Engineer: How does a nanobody cover exposed hydrophobic side chains while accommodating the charged groups beside them? That is the problem at this largely helical site on a STAS domain-containing protein from Gammaproteobacteria.

The target is: MSISVTEHKSQGIVEIAVLGSFDFSLFNDFRSAYEAYVGGEYENFIINIESVEYLDSAALGMLLSMKSALGDNAEIKIEGANGFIRNILMISRFDKRFTIA

The starting nanobody is: QVQLVESGGGMVQPGGSLRLSCAASGFTSNDDMNSWVRRAPGKGPEWVSDIIAAVGYIWYADSVKGRFTISRDNAKNTLYLQMNSLKPEDTALYYCARLDIPRGTVTYHWGQGTQVTVSS

Analyst: All structures and binding changes here are computed, with no measurement to confirm them. Numbering is sequential along each chain. Initially, binder V55 lies against target F24 and F27, binder I101 and V106 meet target I88, and binder D50 pairs with target R93 and R97. Each candidate is built on the best design so far, the reference, and compared with it.

Engineer: Take D50Y/L99I/G104F. Besides those D50 salt bridges in CDR2, it affects CDR3, where L99 rests on target S92 and G104 grazes target F84.

Analyst: The predicted loss is large, and no reliable binding pose emerges. Removing the charge facing two arginines may contribute, but the substitutions cannot be separated.

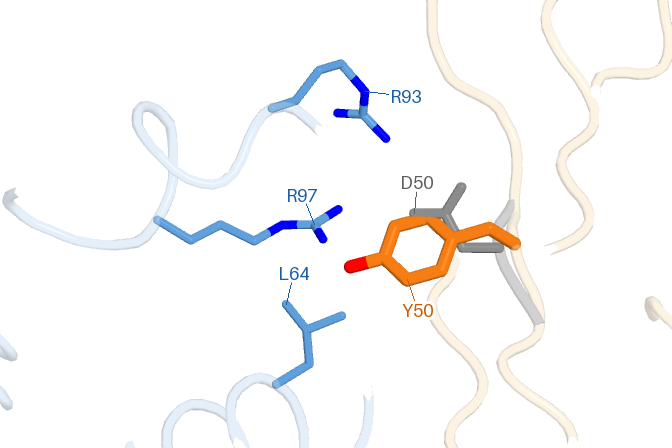
D50Y overlaid on the reference pose near target L64, R93 and R97, with the old side chain gray, the new orange and target residues blue. These views use one predicted model apiece and draw its polar contacts as dashes; the discussion ignores those that don't recur across predictions.

Engineer: What about P102T alone? This CDR3 proline only brushes target F84.

Analyst: It brings a large predicted gain and becomes the reference. Threonine merely skims target Y54 and F84, but binder L99 now meets target I91, and binder I101 reaches target Y54. Replacing the rigid proline may let the loop seat its neighbours better.

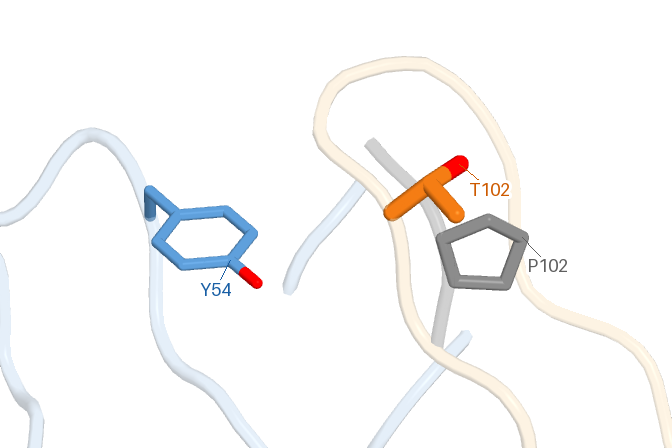
P102T beside target Y54.

Engineer: And M33S/I101R? In CDR1, M33 lightly touches target S57 and S92, while I101 in CDR3 sits against target Y54, D56 and I88.

Analyst: Predicted binding is greatly reduced, with no dependable pose. A long, charged arginine may fit poorly where isoleucine covered nonpolar surface, though losing the methionine could also matter.

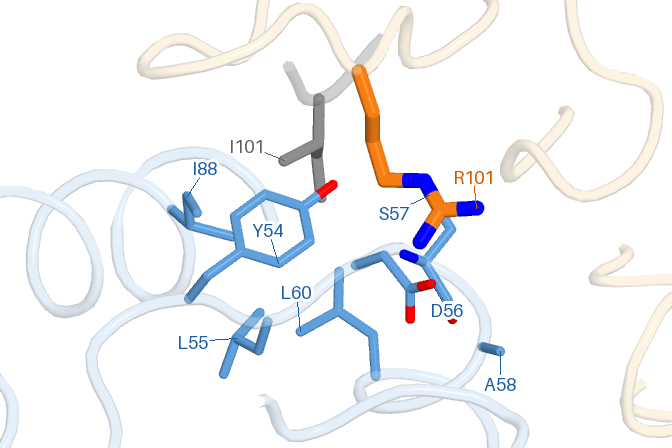
I101R overlaid on the reference pose near target Y54, D56, L60 and I88.

Engineer: Consider D50W/R103F/Y108L. D50 now pairs with target R97. In CDR3, R103 lies on target Y54, and Y108 grazes target I91 and S92.

Analyst: The predicted effect is strongly negative, and the new contacts are uncertain. Tryptophan cannot keep the salt bridge, which is one possible cause among three changes.

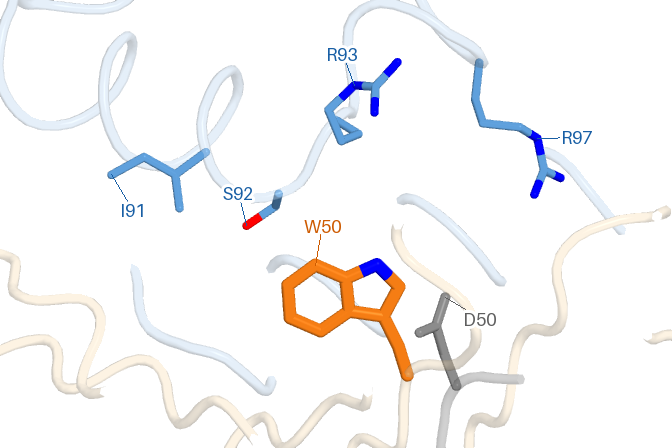
D50W near target I91, S92, R93 and R97.

Engineer: What does T102L/R103M/G104M do to CDR3? R103 leans on target Y54, T102 brushes target Y54 and F84, and G104 just reaches the latter.

Analyst: It gives a predicted loss. M104 settles against target Y54 and F84, but L102 and M103 have no steady partner. Binder I101 trades target Y54 for L60, suggesting a loop rearrangement that the added contacts do not repay.

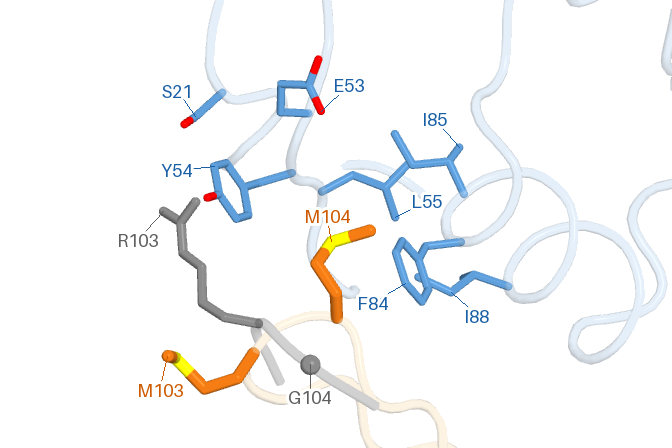
G104M and R103M near target S21, Y54 and F84.

Engineer: How about T102P/R103Y, changing that same lightly engaged threonine and the arginine on target Y54?

Analyst: A large predicted loss follows. Both new residues only skim target Y54, although binder D31 and D32 gain hydrogen bonds to target S57. The earlier single substitution makes proline the likely culprit, without clearing tyrosine.

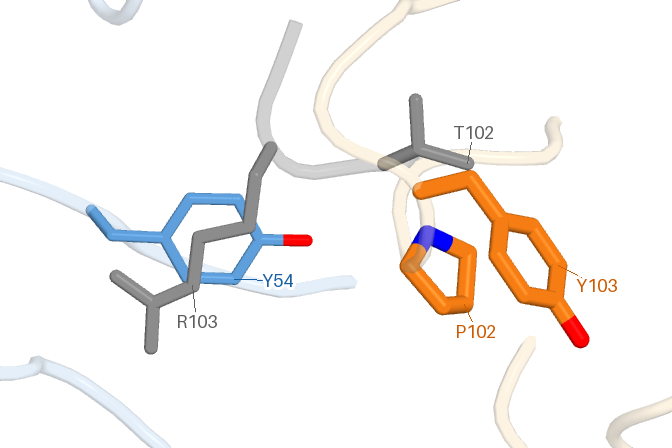
R103Y and T102P beside target Y54, with the reference binder overlaid on the new pose.

Engineer: What of Y57S/L99W/R103W? Y57 in CDR2 contacts target L64 and hydrogen-bonds to target R97. L99 meets target I91, and R103 target Y54.

Analyst: Predicted binding falls sharply, leaving no trustworthy pose. Serine probably cannot span the tyrosine's contacts, and two tryptophans may crowd CDR3.

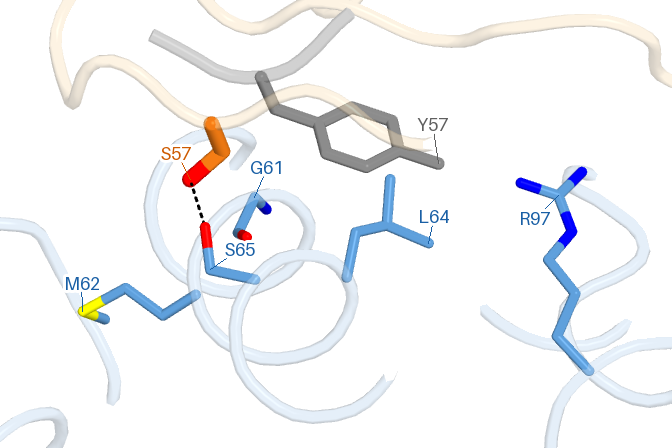
Y57S near target L64, S65 and R97.

Engineer: And D31S/V55Y/Y108I? V55 in CDR2 nestles among target F24, F27, A58 and G61. D31 in CDR1 grazes target S57 and A58, and Y108 target I91 and S92.

Analyst: This is a large predicted loss, and the binder cannot be placed reliably. Tyrosine may be too big for the valine's niche, though its effect is not isolated.

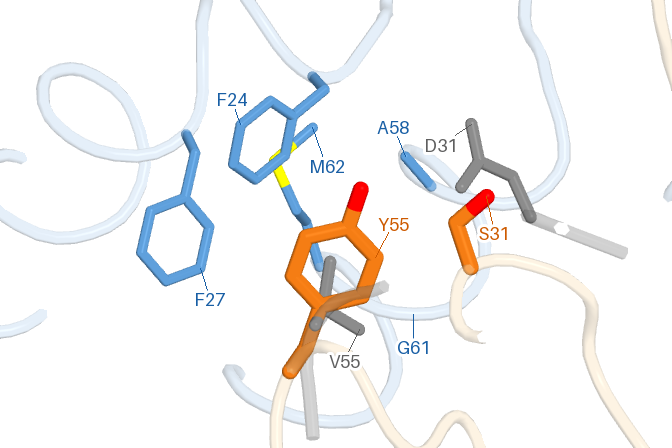
V55Y and D31S with target F24, F27, A58 and G61.

Engineer: Suppose the candidate is L99Y/Y108N. L99 rests on target I91, while Y108 lies at the edge of target I91 and S92.

Analyst: The predicted effect is strongly negative, without a credible pose. Every candidate replacing L99 so far fares badly, even with isoleucine, so leucine's shape may matter. Each carries other substitutions, however.

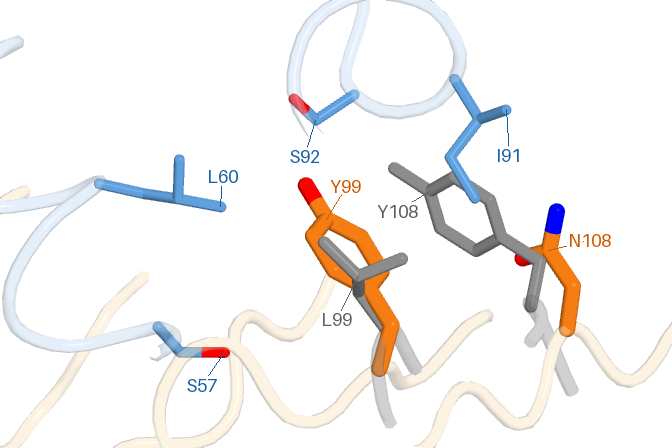
L99Y and Y108N overlaid on the reference pose near target L60, I91 and S92.

Engineer: What happens with I52N/V106M? I52 in CDR2 contacts target L60, and V106 in CDR3 covers target I88 and I91.

Analyst: Predicted binding is much reduced. N52 hydrogen-bonds to the backbone of target S57, and M106 keeps the valine's partners. Some contacts appear elsewhere, but binder L99 leaves target I91 and binder I101 leaves target Y54. New polar bonds may be poor compensation for lost hydrophobic packing.

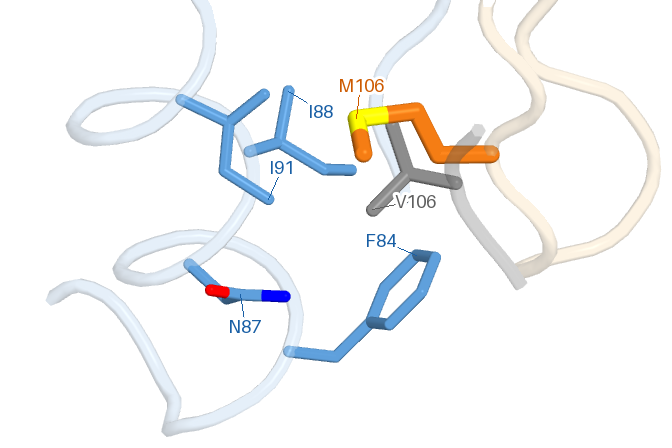
V106M among target F84, N87, I88 and I91.

Engineer: Consider D31N/A54V/G104H, one substitution per CDR. The old contacts are all faint: D31 with target S57 and A58, A54 with target F24, and G104 with target F84.

Analyst: Predicted binding is improved, and all three enter the reference. V54 fits against target F24 and A58, while N31 and H104 stay peripheral and binder L99 loses target I91. Valine plausibly fills hydrophobic space, and asparagine may relieve repulsion near target D56, but neither can be credited alone.

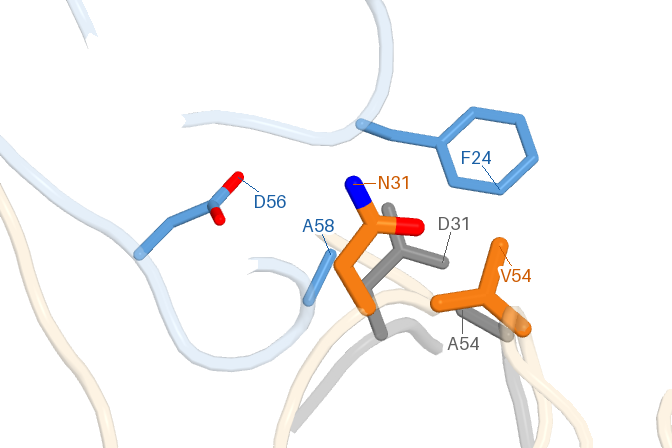
D31N and A54V near target F24, D56 and A58.

Engineer: How does I52P/I101T fare? I52 meets target L60. I101 contacts target Y54, D56 and I88, with a backbone hydrogen bond to that tyrosine.

Analyst: There is a large predicted loss and no reliable pose. Both substitutions shrink hydrophobic side chains, and proline may also distort CDR2.

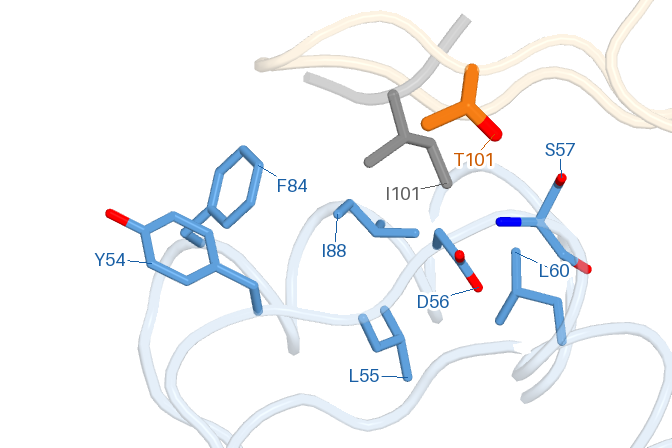
I101T near target Y54, D56 and I88.

Engineer: And H104R/T105S? Both CDR3 residues only brush target F84.

Analyst: Predicted binding is essentially unchanged, so the reference stays. The replacements touch target F84 just as lightly, which suggests these side chains contribute little.

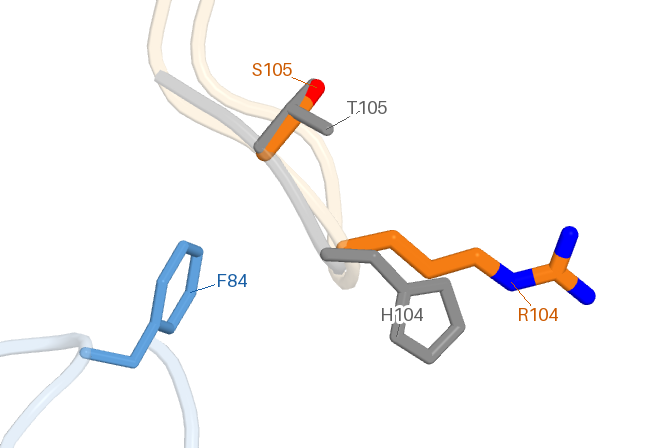
H104R and T105S beside target F84.

Engineer: What about I52W/W59Y/R103F? I52 sits on target L60, W59 in CDR2 on target R97, and R103 on target Y54.

Analyst: The predicted effect is strongly negative, with the pose unresolved. Tryptophan may overfill position 52, although the smaller ring at 59 or the missing arginine could also be responsible.

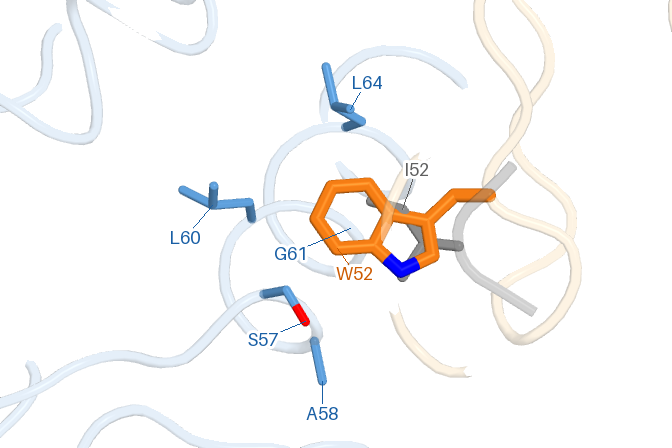
I52W near target S57, L60, G61 and L64.

Engineer: Take V55N by itself, at the valine surrounded by target F24, F27, A58 and G61.

Analyst: Predicted binding drops steeply, and no convincing pose remains. Here one substitution is responsible. Asparagine is close to valine in size, so the likely problem is a polar amide giving up water for a nonpolar niche.

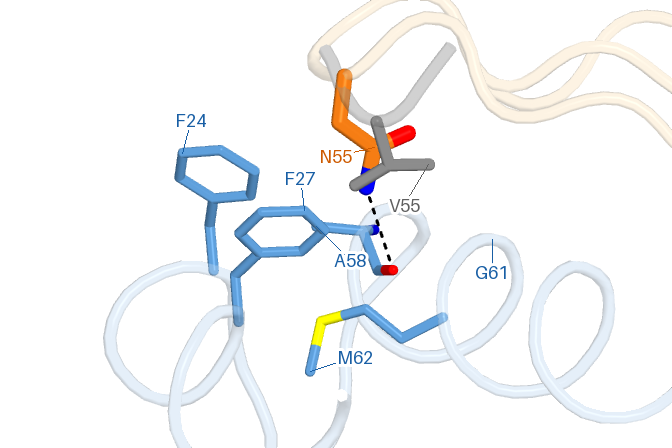
V55N among target F24, F27, A58 and G61.

Engineer: What does T105M/Y108L do in CDR3? T105 grazes target F84, and Y108 now rests against target I91.

Analyst: It yields a predicted gain and becomes the reference. M105 still only skims target F84, L108 keeps target I91, and binder M33 gains contact with target L60. A subtle reseating is possible, but the local contacts do not explain the gain.

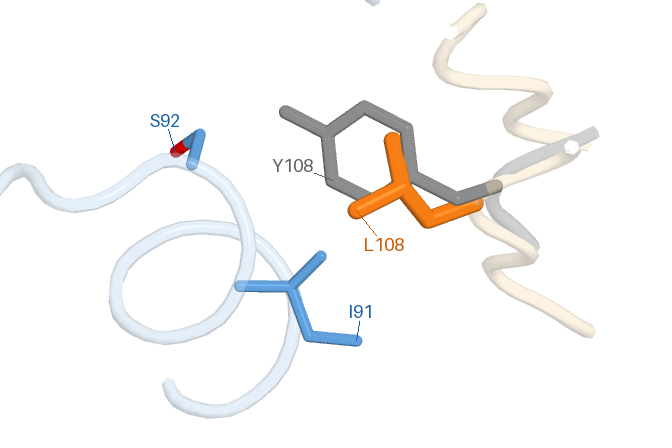
Y108L beside target I91 and S92.

Engineer: And N31V/D50Q? N31 lightly touches target F24, D56, S57 and A58, while D50 forms a salt bridge with target R93.

Analyst: The predicted effect is negative. Q50 hydrogen-bonds to target R97, V31 remains peripheral, and binder L108 loses target I91. A neutral hydrogen bond may only partly replace the charge pair, though valine could share the blame.

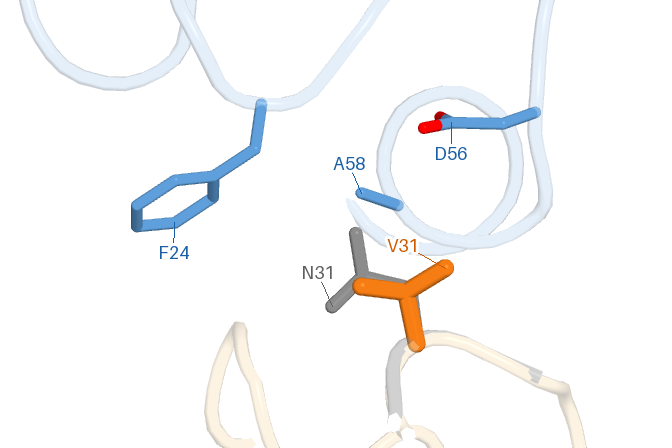
N31V near target F24, D56 and A58.

Engineer: How about M33R/H104R? M33 contacts target L60 and makes a backbone hydrogen bond to target S57. H104 brushes target F84.

Analyst: Predicted binding stays about level, so neither is kept. R33 retains the backbone bond and adds a hydrogen bond to the backbone of target S92, while R104 remains marginal. That bond may offset the packing lost at target L60 and between binder L108 and target I91.

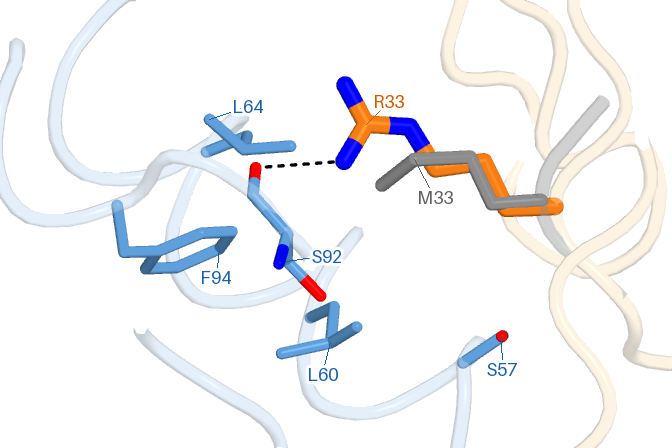
M33R near target S57, L60 and S92.

Engineer: Which design ranks best overall?

Analyst: The one carrying D31N/A54V/P102T/T105M/Y108L, with a large predicted gain over the start and a confidently modelled interface.

Its sequence is: QVQLVESGGGMVQPGGSLRLSCAASGFTSNNDMNSWVRRAPGKGPEWVSDIIAVVGYIWYADSVKGRFTISRDNAKNTLYLQMNSLKPEDTALYYCARLDITRHMVTLHWGQGTQVTVSS

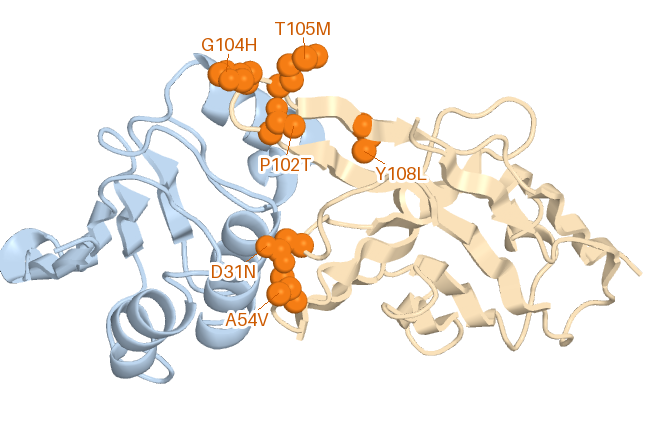
The final complex, with the target pale blue, the binder pale orange and side chains differing from the start as orange spheres.

Engineer: What does this target want from a binder?

Analyst: The predictions favor compact aliphatic side chains on its hydrophobic surface. Binder V54 and V55 cover the patch around target F24 and A58, and binder I52 and M33 meet target L60. In CDR3, I101, V106 and L108 together cover target Y54, F84, I88 and I91.

Around that core, they favor an acid at binder position 50 facing the target's arginines, with binder aromatics W47, W59 and Y57 against target R93, R97 and L64, respectively. Binder R103 lies on target Y54 and hydrogen-bonds to target S21. Threonine is favored at binder position 102, probably for loop shape, while 104 and 105 accept some variety.

The clearest things to avoid in the binder are proline at 102 and asparagine at 55, each judged from a single substitution. Less certainly, because they come in combinations, the predictions disfavor removing the charge at 50, putting large aromatics at 52, 55 or 99, and making 52 or 101 polar.